The target is SoxZ from Alphaproteobacteria, a subunit of the carrier complex used in thiosulfate oxidation. The site is a stretch of β-strand surface and an adjoining loop, where threonines and aliphatic side chains lie alongside a cluster of glutamates and a lysine. The binder is a 119-residue nanobody, numbered sequentially along its chain.

Target sequence: MKKPPRIKLPEAINPGQIIEVKTLATHVMETGNRKDGTGKIIPRNIIHTFTATFEGEEVFSATLGSGIAANPYIAFFMKVPGPGTLTLTWLDDAGTTTVEKVPLSVA

Starting nanobody: EVQLVESGGGLVQPGRSLTLSCAASGFTVVIYANGWYRQAPGKQRELVAAIHHDSETYADSVKGRFTISRDNAKNSIYLQMNSLRPEDTALYYCARLRVPSGKYKPKYWGQGTQVTVSS

Co-folded model of the target and the binder:
């Protein structure tokens, strides 16, 4: 069973602060270059798109290729102008959309 | 480049149904909030329906008659309009939305598709 992504944020955030958001997704990141025990190609299945939005506006995105190892770790910086919801979305080749909504409070 | 292209408008009789389509390019619809707005002659644009992940919002005037939906594979959103009334006559716009403080604010618009409900 796939585990939910792990998200790490600073404990306290001031308005207007630039913070680092650390994310770890659990995913096989199957390259499409491996064969199974019968010689058949195991189909590619990677997270190909990661997007972070804050209050519906993009603050970060990444396109991942087959060279990214399993359980990809993605960290990025964002400015937090005030309280709001950070939404993290991972899209994979299997059509799975994983969404984590992270409310951000400010001091 | 963000583009939103509406289609499916037309002239229909009261009580009939229409489905509007909005094909999006330059972004992935499931990541953002998207919605339908309409503008009747002499009036301002008003929100008709919005979809954000699994959440749907409707104007009171269309609840129970209209349904918004999303097809991630076609990168499109739709508006199913049932039991159409003459007051539904308007130019219908697809929009990509921001969500400041939980409220929908349009950022990108399509060019619109006309819906006319008349005997």

All structures and effects described here are computed predictions, plausible but untested by experiment.

At the outset, CDR1 lies against the target's strands, with Val30 on Thr97, Ile31 on Thr51 and Thr89, and Tyr32 hydrogen-bonded to Glu58. In CDR2, His53 rests on target Val99 and Lys101. In CDR3, Arg98 and Lys107 form salt bridges with target Glu57, while the binder's own Val99 and Ser101 hydrogen-bond through their backbones to target Glu55.

In the H53E mutant, predicted recognition of the target is far poorer. The histidine lies against target Val99 and Lys101, and with glutamate there the nanobody cannot be placed reliably. A carboxylate might seem a good partner for the lysine, but it is probably a poor cover for the valine.

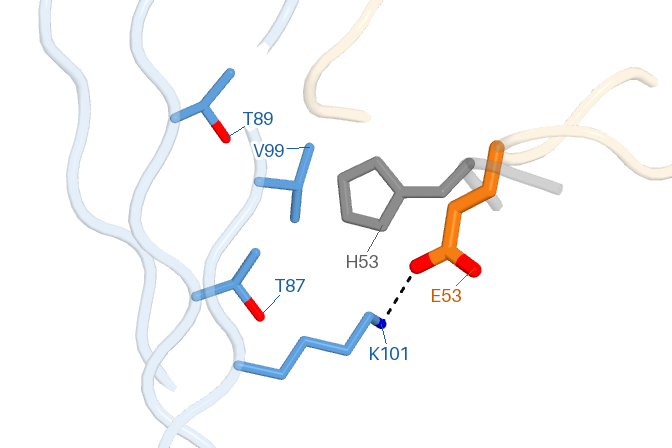
H53E beside target Thr87, Thr89, Val99 and Lys101, with the old side chain gray, the new one orange and target residues blue. Only one of the repeated predictions is pictured each time, with dashes for its possible hydrogen bonds; a bond that most other predictions lack is treated as absent in the text.

Incorporating I31Y and S101K is predicted to reduce affinity sharply. Binder Ile31 normally sits on target Thr51 and Thr89, and Ser101 bonds to target Glu55, but this mutant has no dependable binding mode. Tyrosine may be too bulky for the threonine surface, though either substitution could be responsible.

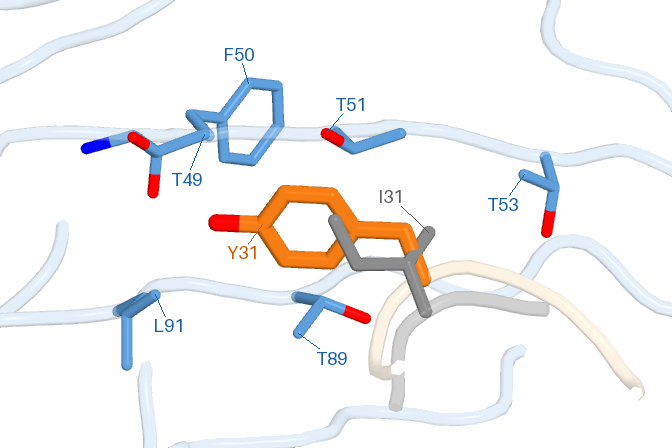
I31Y with target Thr51, Thr53, Thr89 and Leu91.

The Y32H mutant is expected to bind far less avidly than the starting design. Tyr32 hydrogen-bonds to target Glu58, and the shorter imidazole may not span that distance. No convincing complex emerges in which to check this.

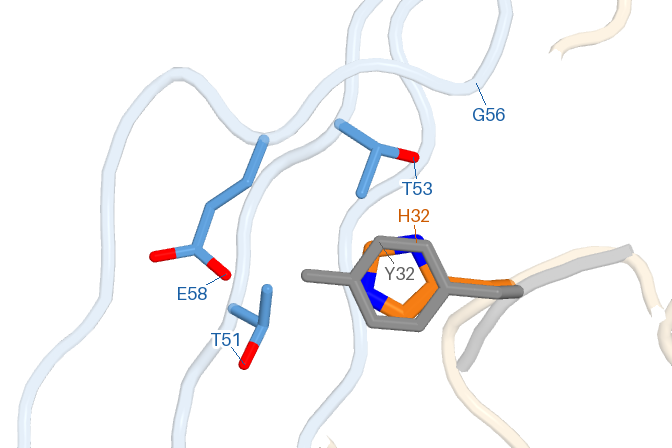
Y32H with target Thr51, Thr53, Gly56 and Glu58.

In the T28L mutant, modelled recognition is essentially unchanged. Leucine at this CDR1 position only grazes target Leu91, as threonine does, and binder Ile31 slips off target Thr89. The extra hydrocarbon appears to buy no useful packing, and Thr28 stays.

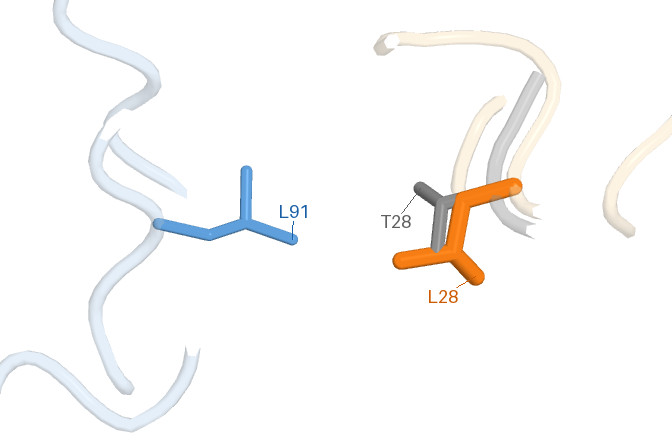
T28L beside target Leu91.

Incorporating I31S is expected to reduce affinity. The isoleucine covers target Thr51 and Thr89, whereas serine leaves the nanobody's placement uncertain. Threonine offers a methyl group as well as a hydroxyl, and a small polar residue presumably gives up the nonpolar contact with it.

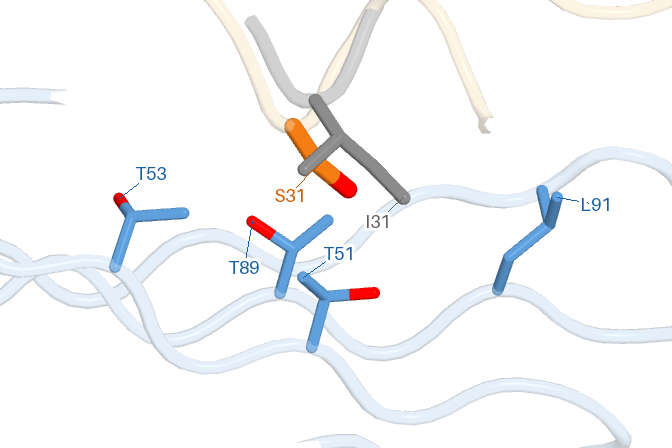
I31S with target Thr51, Thr53, Thr89 and Leu91.

The V99T mutant is predicted to bind more avidly than the starting design. This CDR3 residue keeps its main-chain hydrogen bond to target Glu55 and now also bonds through its side chain to the backbone of Glu55 and Gly56. Threonine has nearly the shape of valine, so it probably adds a hydroxyl without disturbing the loop. This becomes the best design so far.

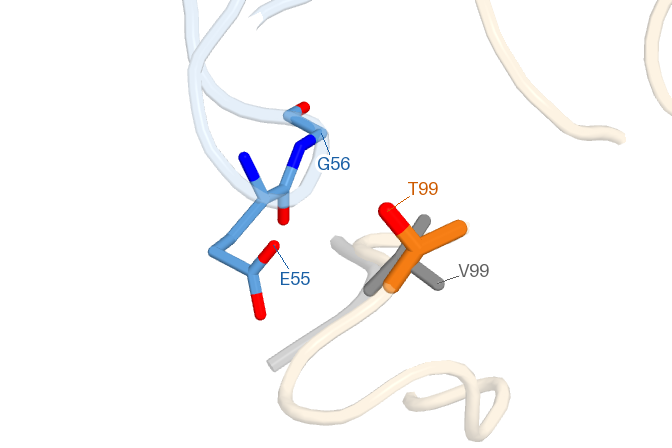
V99T beside target Glu55 and Gly56.

With P100N and S101K added, predicted recognition is poorer. Binder position 100 only brushes target Glu55 either way, but the new lysine lacks the backbone bond that Ser101 makes to it. Thr99 also loses its side-chain bonds to the target loop, although binder Arg98 gains contact with Gly56. Removing proline may loosen CDR3, but the effects of the substitutions cannot be separated.

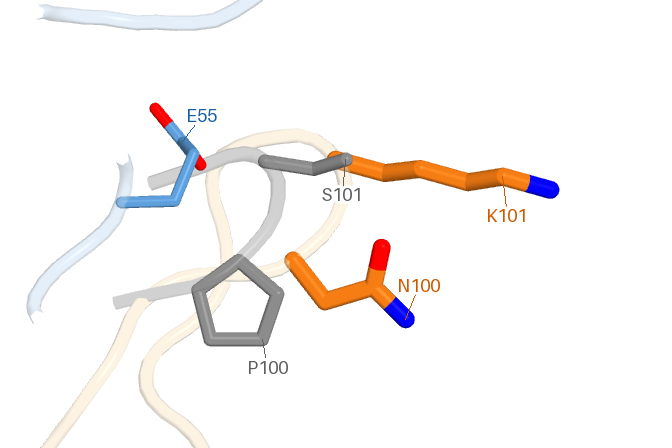
P100N and S101K beside target Glu55.

Incorporating H52E is predicted to boost affinity. Histidine at this CDR2 position hardly reaches target Lys101, whereas glutamate forms a salt bridge with it, the likely source of the gain. The same substitution fares badly next door at position 53, so the placement of the charge seems to matter. Glu52 joins Thr99 in the best design so far.

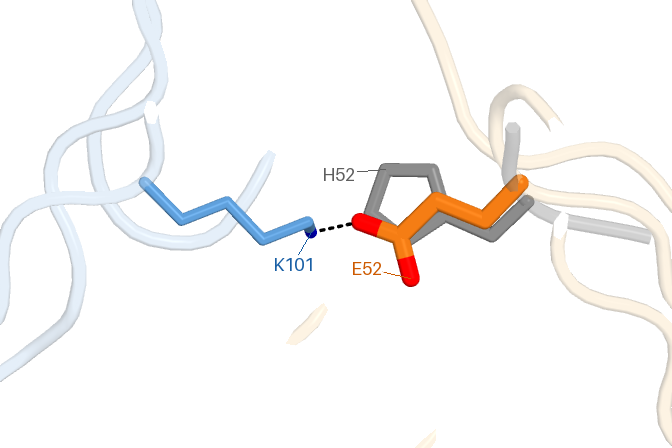
H52E beside target Lys101.

The mutant combining T28I and V30T is expected to bind far less avidly than the best design so far. Val30 here lies on target Leu91 and Thr97, while threonine keeps only a glancing contact with Thr97. Ile28 scarcely meets Leu91, and binder Thr99 loses its side-chain bond to the Glu55 backbone. A hydroxyl in a nonpolar contact is a plausible cause, though V30T is not tested alone.

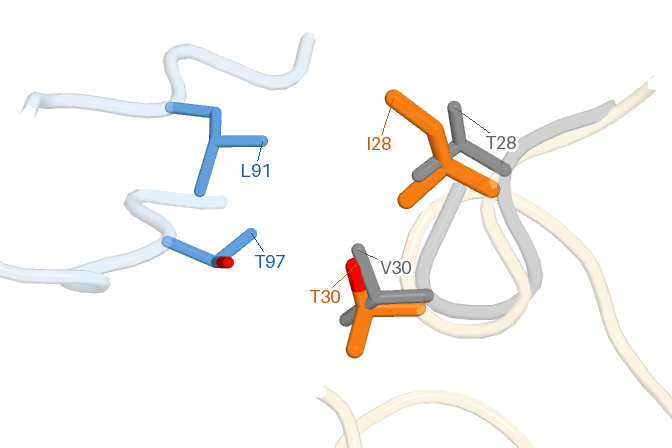
T28I and V30T with target Leu91 and Thr97.

When Y32H is made alongside Glu52 and Thr99, predicted recognition is again far poorer. In this background the tyrosine leans on target Thr53, while histidine only skims Thr53 and Gly56. The smaller ring seems unable to fill the space over the strand.

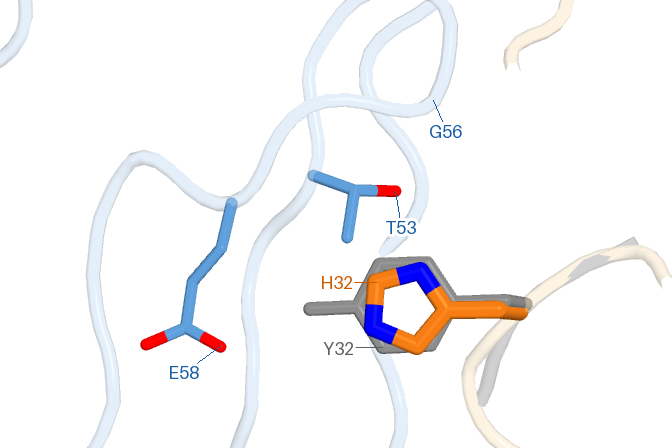
Y32H with target Thr53, Gly56 and Glu58.

Incorporating H53D and T99S is predicted to reduce affinity sharply. Binder His53 covers target Val99 and binder Thr99 holds the backbone of target Glu55 and Gly56, but with both replaced the complex is poorly defined. An acid at position 53 echoes H53E and is the more obvious suspect. Serine keeps the hydroxyl but lacks the methyl group that may orient it, so it could share the blame.

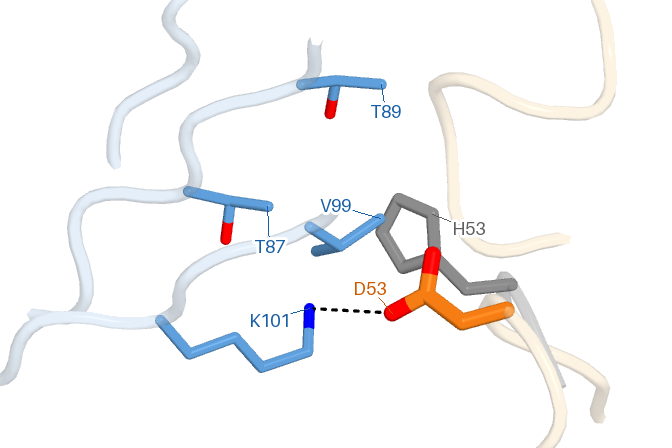
H53D with target Thr87, Thr89, Val99 and Lys101.

The R96N mutant is expected to bind less avidly than the best design so far. Arg96 in CDR3 makes only marginal contact with target Glu57, and asparagine makes no lasting contact at all. Binder Tyr32 and Lys107 lose their packing against target Thr53 and Glu57 respectively, while Arg98 picks up contacts with target Gly56. Arg96 may support its neighbours or supply positive charge near the acidic cluster.

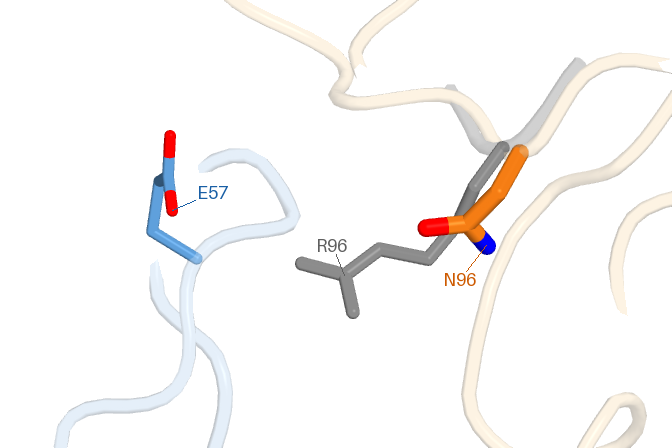
R96N beside target Glu57.

In the mutant carrying T28I and E56I, predicted recognition is better. Ile28 now settles against target Leu91, a natural aliphatic pairing, while binder position 56 in CDR2 has no persistent target contact before or after. The new packing is a tempting explanation, but removing an acid could also help near an acidic site, so neither substitution can take the credit alone. Both are carried forward.

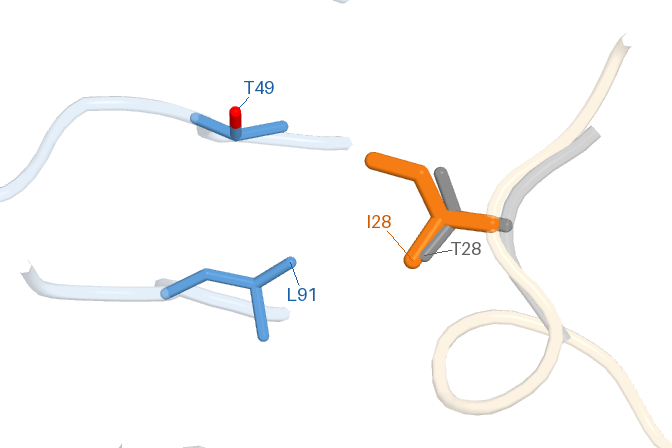
T28I with target Thr49 and Leu91.

Incorporating R96G and T99Q is expected to reduce affinity greatly. Binder Arg96 sits just within reach of target Glu57 and Thr99 bonds to target Glu55 and Gly56, but the mutant finds no reliable position on SoxZ. Glycine may slacken the base of CDR3, and glutamine is probably too long to reproduce the threonine's hydrogen bonds. Either or both could account for the loss.

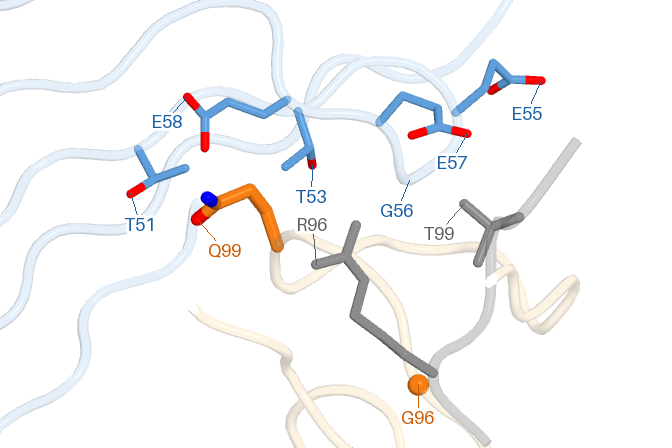
R96G and T99Q laid onto the earlier design's pose, with target Glu55, Gly56, Glu57 and Glu58.

The H53G mutant is predicted to bind far less avidly than the best design so far. Histidine rests on target Val99, and glycine keeps no stable contact with the target. No acid is introduced this time, which suggests that the ring itself is valuable and that its loss also contributes to the results with glutamate and aspartate.

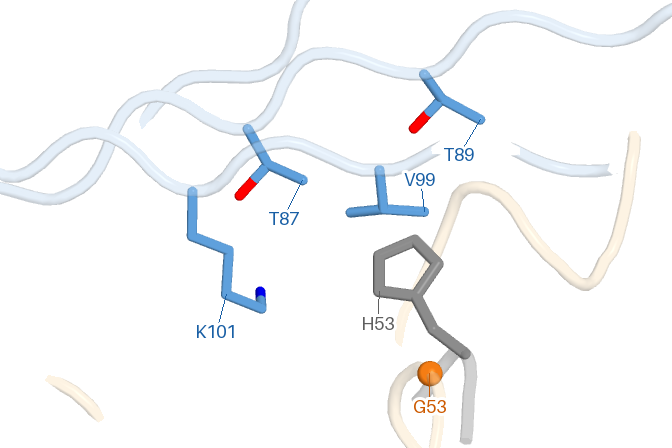
H53G with target Thr87, Thr89, Val99 and Lys101.

In the R98K mutant, modelled recognition is intact. Lysine preserves both the packing and the salt bridge with target Glu57, and adds a contact with Gly56 that brings no evident benefit. A positive charge on a long side chain seems to matter more here than the guanidinium group itself. Arg98 stays.

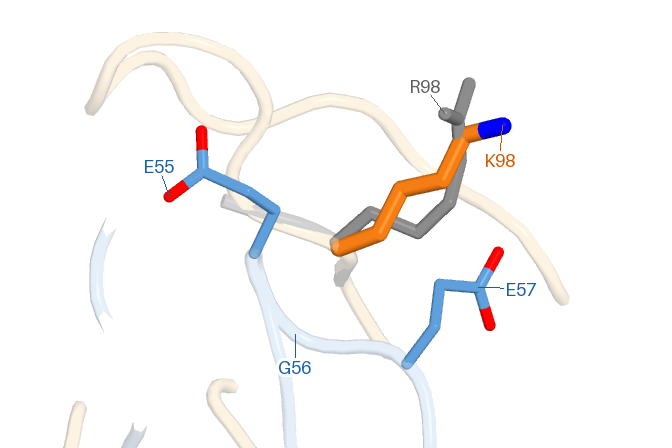
R98K with target Glu55, Gly56 and Glu57.

Incorporating I31A and E52K is predicted to weaken binding severely. Binder Ile31 by now spans target Thr51, Thr89 and Leu91, and Glu52 pairs with target Lys101; without them, no trustworthy arrangement of the two proteins appears. Alanine removes most of a packing side chain and lysine would set like charges face to face, so both are plausible causes.

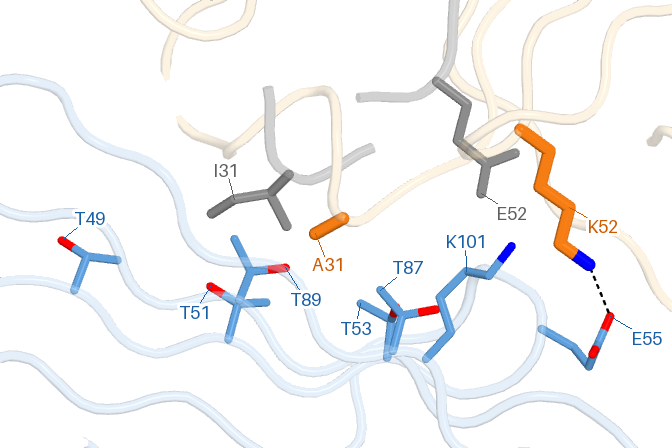
I31A and E52K with target Thr51, Thr53, Thr89 and Lys101.

The V30N mutant is expected to bind less avidly than the best design so far. Asparagine stays against target Thr97 and even hydrogen-bonds to it, but gives up the valine's contact with target Leu91. The new bond apparently does not repay the lost nonpolar packing, in keeping with the mutant that has threonine here.

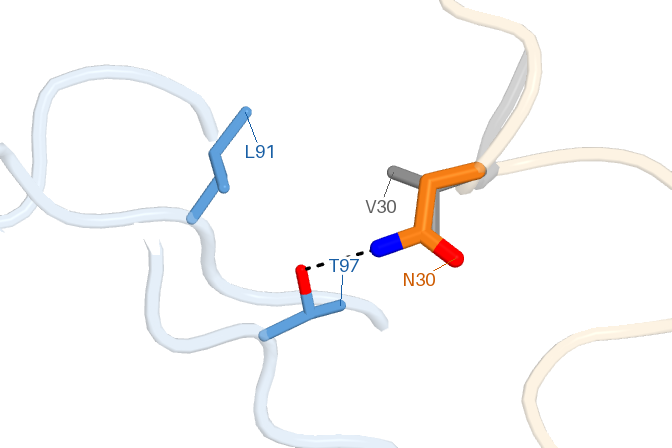
V30N with target Leu91 and Thr97.

In the I31F mutant, predicted recognition is far poorer. Isoleucine fits across target Thr51, Thr89 and Leu91, whereas phenylalanine leaves the binding mode unresolved. Hydrophobicity alone is apparently not enough. Taken with the tyrosine, serine and alanine mutants, this points to a space suited to a medium-sized, branched aliphatic side chain.

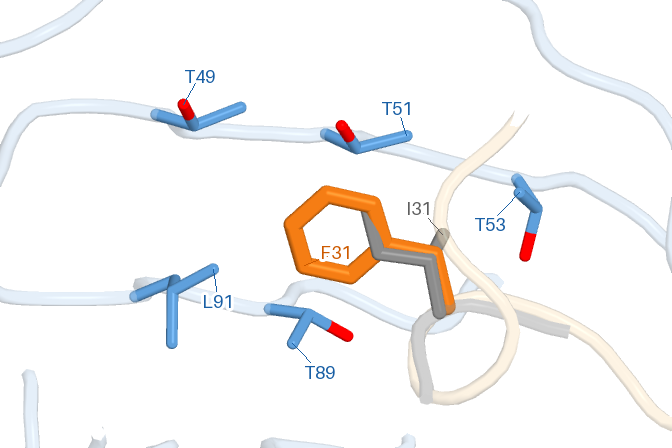
I31F with target Thr51, Thr53, Thr89 and Leu91.

The best design overall carries T28I, H52E, E56I and V99T. It is predicted to bind far better than the starting nanobody, and its interface is modelled with confidence.

Final nanobody: EVQLVESGGGLVQPGRSLTLSCAASGFIVVIYANGWYRQAPGKQRELVAAIEHDSITYADSVKGRFTISRDNAKNSIYLQMNSLRPEDTALYYCARLRTPSGKYKPKYWGQGTQVTVSS

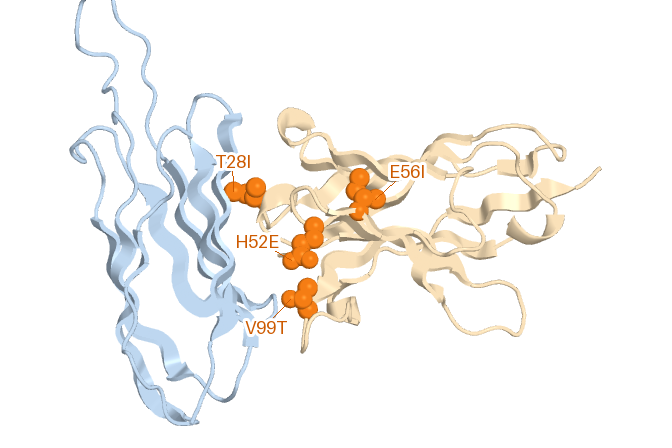
The final complex, with SoxZ pale blue, the nanobody pale orange and the side chains from T28I, H52E, E56I and V99T as orange spheres.

For this face of SoxZ, the predictions favor aliphatic side chains in CDR1 over the threonine-rich strands: Val30 on target Leu91 and Thr97, Ile31 across Thr51, Thr89 and Leu91, and, less certainly, Ile28 on Leu91, whose benefit is seen only together with Ile56. Binder position 32 prefers a tyrosine that reaches target Thr53 and Glu58. In CDR2, they favor an acid at position 52 for target Lys101 and a histidine at 53 to cover target Val99. In CDR3, they favor threonine at 99 for the backbone of target Glu55 and Gly56, an undisturbed Pro100 and Ser101, and basic residues at 96, 98 and 107 around target Glu57, with arginine or lysine serving about equally at 98. They argue against polar residues at binder position 30, small or aromatic ones at 31, histidine at 32, an acid or glycine at 53 and, probably, a positive charge facing target Lys101.